Redesigning a minibinder for a Methylococcus aldolase

The target is the putative 4-hydroxy-4-methyl-2-oxoglutarate aldolase from Methylococcus capsulatus.

Target sequence: MEFTTAGLCDQFHGTHPLQIVEPLFRPFGAVSRFHGRITTLKVFEDSVLIRETLAQEVDGRVLVIDGGASHRCALLGGNLARLAADNGWQGIIVYGCVRDSVELGTVPIGIRALHTHPLDSHKRGGGDRDCLITFASVNFRTDHYLYADEDGIVVSEEKLI

Starting binder: SEEERIELLINEIENAIEYKEYFAEALEEEEESDERDEEFIEYYRERIEYLRNEIIERLERLEQ

Structure prediction before any mutation:
């Protein structure tokens, strides 16, 4: 149950196909250590599919969002973070921006994002769910496993704990 | 492994191509708008060029 990403690297790196996310992300959300099975999303400056996905009740999953590293708007704010926590999501990784950072710090979920941006995203719809997304030197696939703490994020096809 | 390195490079290229197309579509929309925003236009052009360079760099690494 208790883990550190450093400890997982010590135990599994070199003997298992372990992927290590580049140190690009800032922490948000009230939870600093989290893990779960991955759900992937690919979107562009639009949050409709994000809301639809987070509205689904899950058993401790982590949503990994490829937003193309756009810094023109936020893909996630306080309302969506609370929705996610209420529906059993353990964490959200955003390759892009978030907003409401102070409020995010009160929500019992793990959040990682590149930056903050005060502007909301479009509501046009579109994007892909459960697709391969690739950023920060990692391939993310739905149902692979993600582990995050204060020191970083690691990803494995196999369950490590 | 060498197979895993090649797979990651290919996936990075494919992802960069897809997002380059997204930014290109956003650029076209903004350029055709009656109330075009020049800051958005310049931002989208910079992103397209950045992604083009990322694709080239990774293609070169595949040749090694």
């Amino acid at each position: 149950m208790e883990f550190t990403t450093a400890g997982l690297c010590d135990q599994f790196h070199g003997t298992h196909p372990l992927q290590i996310v580049e140190p690009l992300f800032r922490p948000f959300g009230a939870v600093s250590r989290f893990h779960g099975r991955i759900t992937t999303l690919k979107v562009f400056e639009d949050s409709v599919l994000i809301r639809e996905t987070l509205a689904q009740e899950v058993d401790g999953r982590v949503l990994v969002i490829d937003g193309g590293a756009s810094h023109r708007c936020a893909l996630l704010g306080g309302n969506l973070a609370r929705l996610a926590a209420d529906n059993g999501w353990q964490g959200i990784i955003v390759y892009g921006c978030v907003r409401d950072s102070v409020e995010l710090g009160t929500v019992p979920i793990g959040i990682r994002a590149l930056h903050t941006h005060p502007l909301d995203s479009h509501k046009r719809g579109g994007g892909d769910r459960d697709c391969l997304i690739t950023f920060a030197s990692v391939n993310f696939r739905t149902d692979h496993y993600l582990y995050a703490d204060e020191d970083g994020i690691v990803v494995s096809e196999e369950k490590l704990i | 492994s060498e197979e895993e390195r090649i797979e990651l490079l290919i996936n990075e290229i494919e992802n960069a191509i897809e997002y380059k197309e997204y930014f290109a579509e956003a650029l076209e929309e903004e350029e055709e708008s009656d109330e075009r925003d020049e800051e958005f236009i310049e931002y989208y052009r910079e992103r397209i060029e950045y992604l083009r360079n990322e694709i080239i760099e990774r293609l070169e690494r595949l040749e090694q």

Every structure and binding outcome here is a computed prediction, not a measurement.

1. Is the N15Y, Y19W, Y44F variant predicted to bind better or worse than the starting binder? Result: far worse; predicted binding drops sharply. Originally, N15 and Y19 on the binder's first helix both hydrogen-bond to target D66, while Y44 on its second helix bonds to target E45. The variant cannot be placed reliably, so its contacts offer no explanation. The start remains the working design.

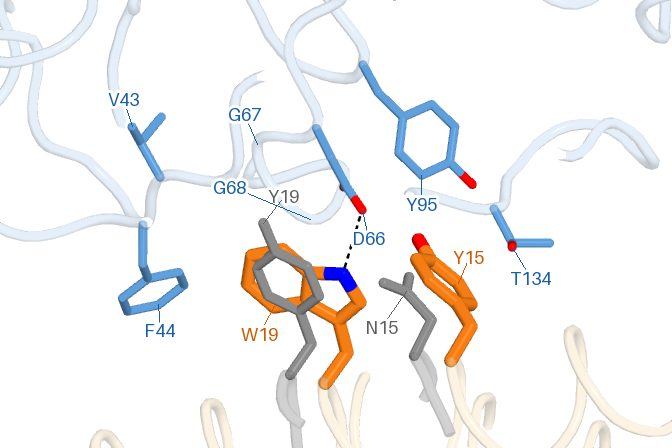
Y19W and N15Y near target F44, D66 and T134, with old side chains gray, new ones orange and target residues blue. These views use one predicted model apiece and draw its polar contacts as dashes; the discussion ignores those that don't recur across predictions.

2. Are N15S, Y19W and Y43E likely to make the binder stickier? Result: yes, it is predicted to be stickier. S15 keeps only the hydrogen bond to target T134's backbone. W19, like the tyrosine, lies against target K42, F44 and D66 through G68, and bonds to D66. E43 trades a backbone bond with target H71 for a salt bridge to the positive R72. Tryptophan evidently fits, at least beside a small serine. All three swaps enter the working design.

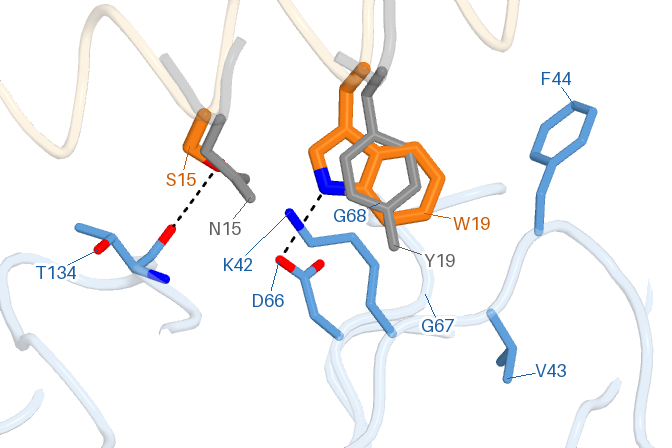
Y19W and N15S beside target K42, F44, D66 and T134.

3. Does the Y22R, D37N, F40D variant lose affinity? Result: no, it gains slightly in predicted affinity. R22 rests on target F44 as the tyrosine did, and loop position 37 still makes no lasting contact. D40 keeps the phenylalanine's contact with target R72 and adds a salt bridge, a possible source of the gain. All three swaps carry forward.

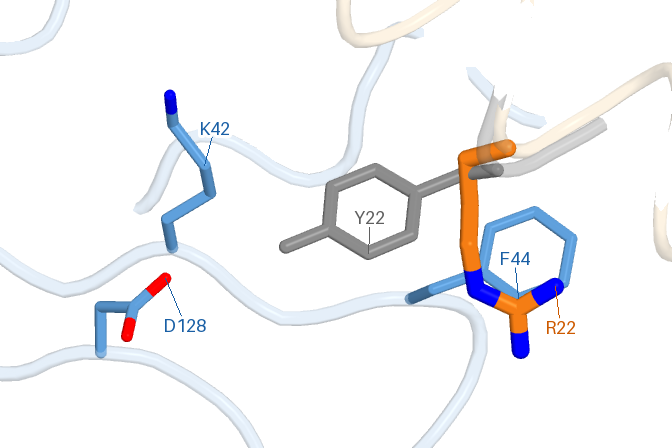
Y22R near target K42, F44 and D128.

4. Does the E4A, E39Q, R47L variant bind the target better or worse than the working design? Result: neither, it is predicted to be about the same. L47 exchanges arginine's hydrogen bond to the target G68 backbone for packing along S70, H71 and R72, perhaps an even trade. Binder A4 and Q39 do not engage the target. The working design stands.

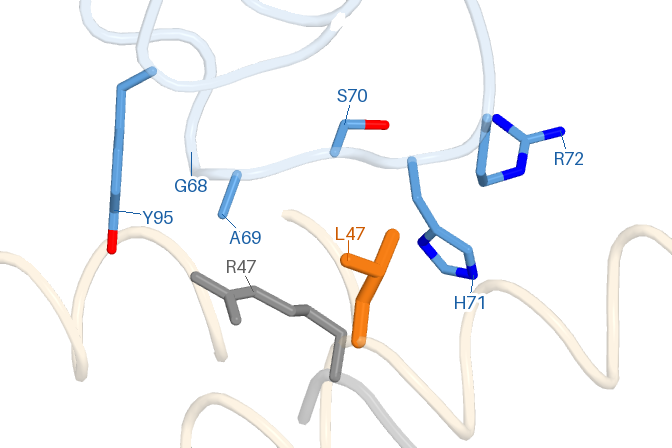
R47L alongside target G68 through R72.

5. Are E43D, R47L and L59S likely to make the binder stickier? Result: no, it is expected to be much less sticky. The binder docks differently: D43 pairs with target R124, and position 47 leaves target G68 for F44. Position 59 stays off the interface, though losing a leucine could loosen the binder's own fold. None of the swaps is kept.

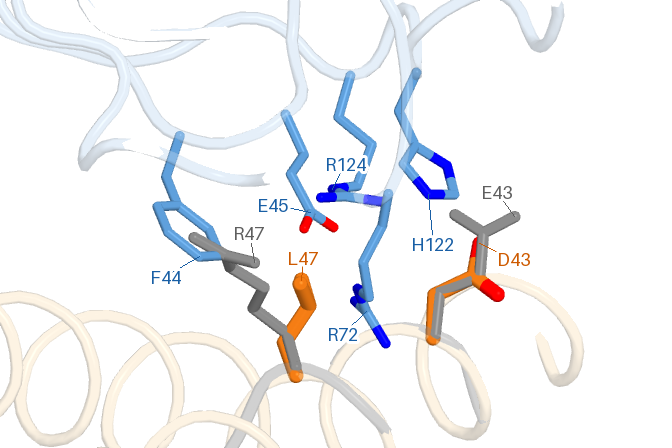
R47L and E43D near target F44 and R124, with the old binder overlaid on the new pose.

6. Does the E18Y, W19Q, F23L variant lose affinity? Result: yes, the predicted loss is large. The swaps remove E18's salt bridge to target K42 and two aromatic side chains that cover target F44 and G68. No convincing binding mode emerges, which suggests this stretch of the first helix matters without singling out one residue. The variant is dropped.

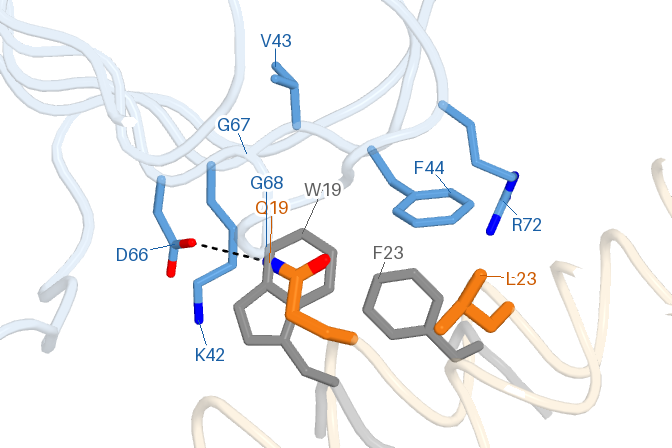
W19Q and F23L near target K42, F44, D66 and G68.

7. Would the R22L, D40Y, E43F variant bind better or worse than the working design? Result: neither; modelled binding is about the same. Y40 replaces the salt bridge to target R72 with a hydrogen bond. F43 settles against target S70 and H71, while L22 only grazes target K42 and F44. Gains and losses may cancel, and nothing carries forward.

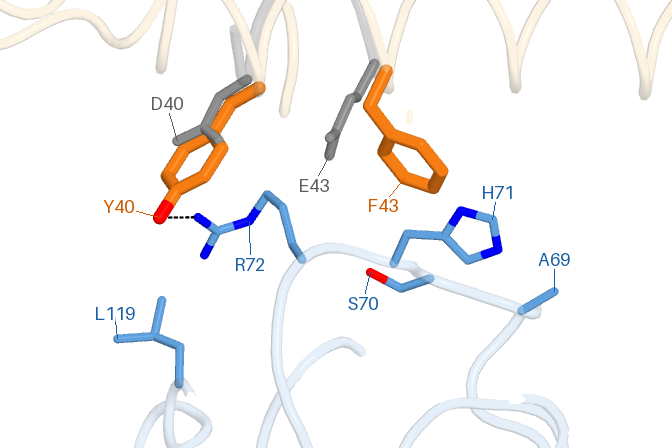
E43F and D40Y beside target S70, H71 and R72.

8. Are E4D, R22Y and D40Y likely to make the binder stickier? Result: no, it is predicted to be far less sticky. Y22 keeps contact with target F44, but Y40 meets target R72 without a salt bridge, and position 4 stops brushing target P17. Elsewhere, binder E7 and S15 lose their polar links to target R141 and T134. These scattered losses may add up. The swaps are discarded.

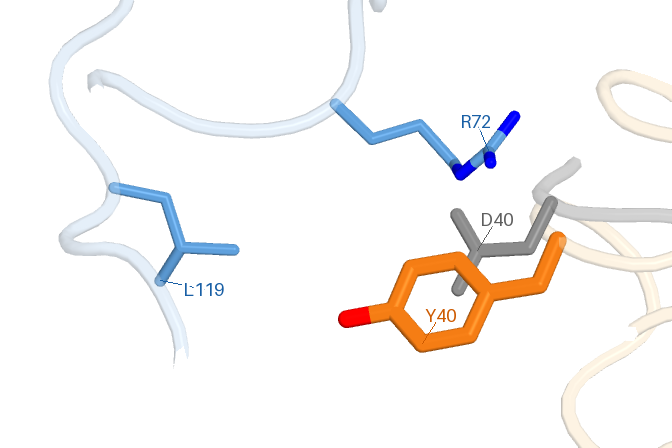
D40Y near target R72 and L119.

9. Does the E18Q, R22Y, R47Q variant lose affinity? Result: yes, predicted affinity falls steeply. Neutral Q18 reduces the salt bridge with target K42 to a hydrogen bond, and Q47 lets go of target G68. Y22 gains a bond to target E45, but binder W19 loses its hold on target K42 and D66, plausibly a costly shift. The working design stays.

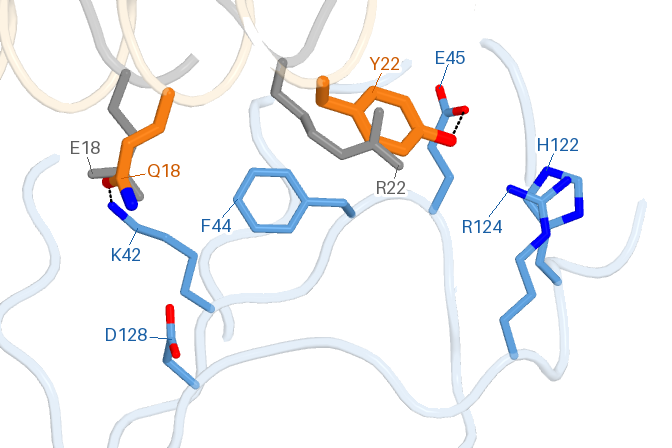
E18Q and R22Y near target K42, F44 and E45.

10. With E12N, F23H and Y44H, does the binder hold the target better or worse? Result: worse; computed binding drops. N12 and H23 gain hydrogen bonds to the target backbone at S137 and G68. However, H44 holds only target R72, whereas tyrosine also reached F44 and E45. Polar histidines may be poorer neighbors for the target's greasy F44 ring. These swaps are left behind.

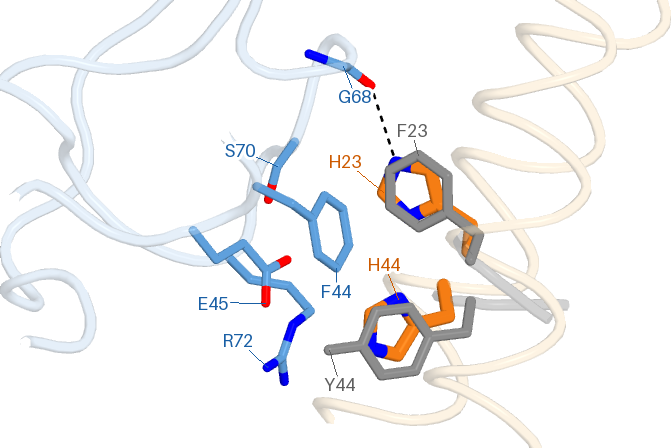
F23H and Y44H near target F44, E45, G68 and R72.

11. Are R22K, E30T and D40H likely to make the binder stickier? Result: no, modelled binding is essentially unchanged. K22 touches target F44 more lightly than arginine, and position 30 stays out of contact. H40 hydrogen-bonds to target R72 in place of the salt bridge, suggesting that a negative charge is optional here. The working design holds.

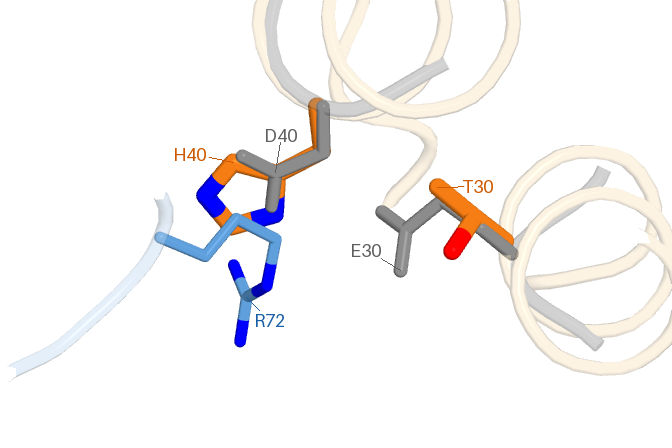
D40H and E30T, shown with target R72.

12. Does the R22Y, D40Y, E43Y variant lose affinity? Result: no, predicted affinity is preserved. Y22 still leans on target F44, Y40 hydrogen-bonds to target R72, and Y43 turns a glancing contact into packing on target H71 and R72. Two of round 8's swaps are therefore tolerated in different company. The variant is not adopted.

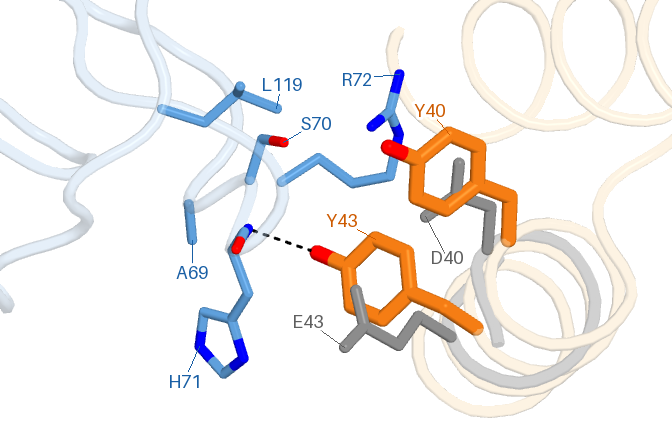
E43Y and D40Y beside target H71 and R72.

13. Is the N11W, W19Y, F23E variant expected to bind better or worse? Result: far worse in the prediction. No dependable complex forms, so the new contacts are unknown. The starting binder accommodates Y19, which casts suspicion on losing N11's hydrogen bond to target N139, or on putting a charge where F23 meets target F44. None is kept.

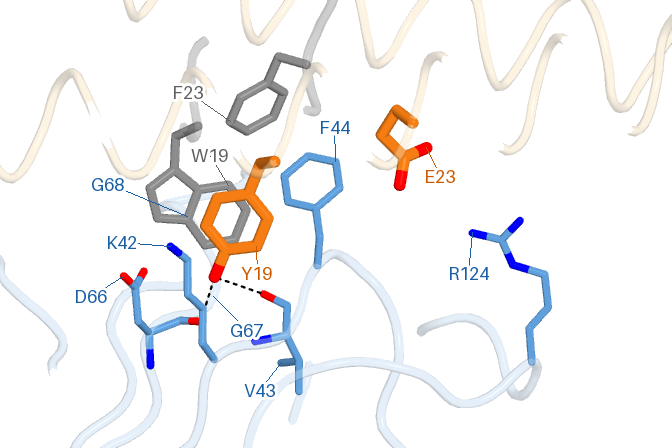
W19Y and F23E near target K42, F44 and D66.

14. Are E39K, D40H and R61Q likely to make the binder stickier? Result: no, it is expected to be about as sticky. Positions 39 and 61 lack lasting target contacts before and after, and H40 stays against target R72 without the salt bridge. The working design is unchanged.

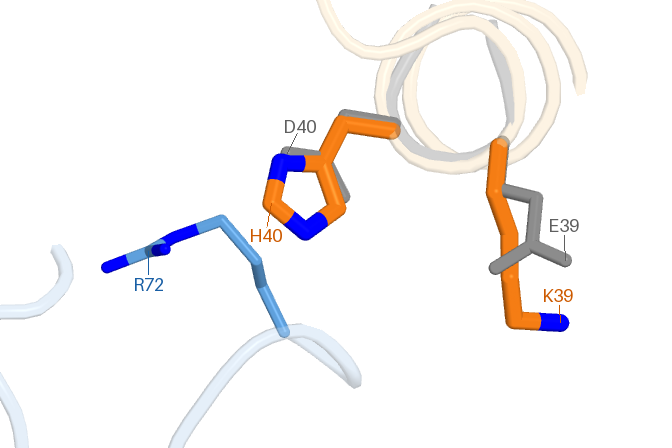
D40H and E39K, shown with target R72.

15. Does the R47L, L51H, E54I variant lose affinity? Result: no, it makes a large predicted gain. As in round 4, L47 gives up the bond to target G68 and lies along S70 through R72. This time position 51, previously uninvolved, supplies a histidine that bonds to the same backbone, while I54 brushes target Y95. Having both the packing and the bond may explain the gain, though no swap is tested alone. All three are kept.

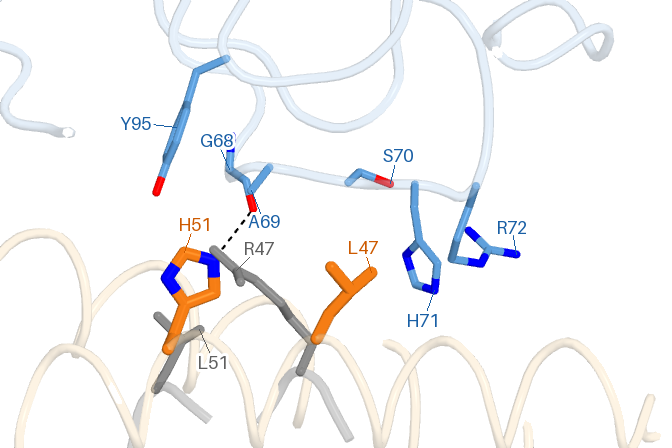
R47L and L51H alongside target G68 through R72 and Y95.

The best design combines rounds 2, 3 and 15, and is predicted to bind far better than the start.

Final binder: SEEERIELLINEIESAIEWKERFAEALEEEEESDERNEEDIEEYRELIEYHRNIIIERLERLEQ

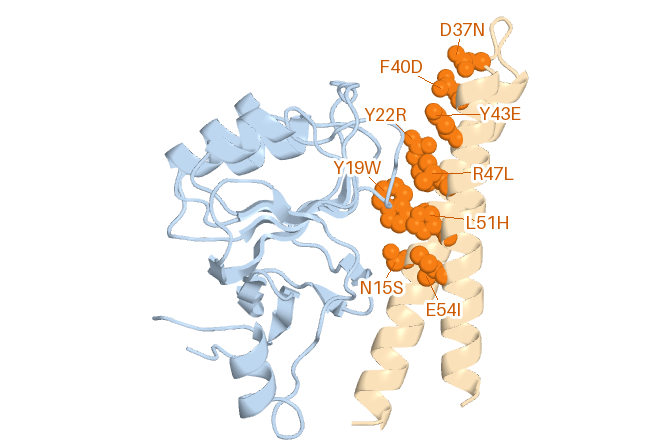
The final complex, with the target pale blue, the binder pale orange and side chains that differ from the start as orange spheres.

So what does this target want? On the binder's first helix, the predictions favor aromatic W19 and F23 against target F44, acidic E18 opposite target K42, and compact polar N11 and S15 bonding to target N139 and T134. On the second, they favor hydrophobic L47 and hydrogen-bonding H51 along the target's G68 to R72 loop, with Y44 against target R72.

Binder positions 22, 40 and 43 are more forgiving, and the last two can take acids or aromatic rings. The predictions argue against bulky residues at 11 or 15, losing the acid at 18, and giving up the large hydrophobic rings at 19 or 23, although each warning rests on swaps made in groups.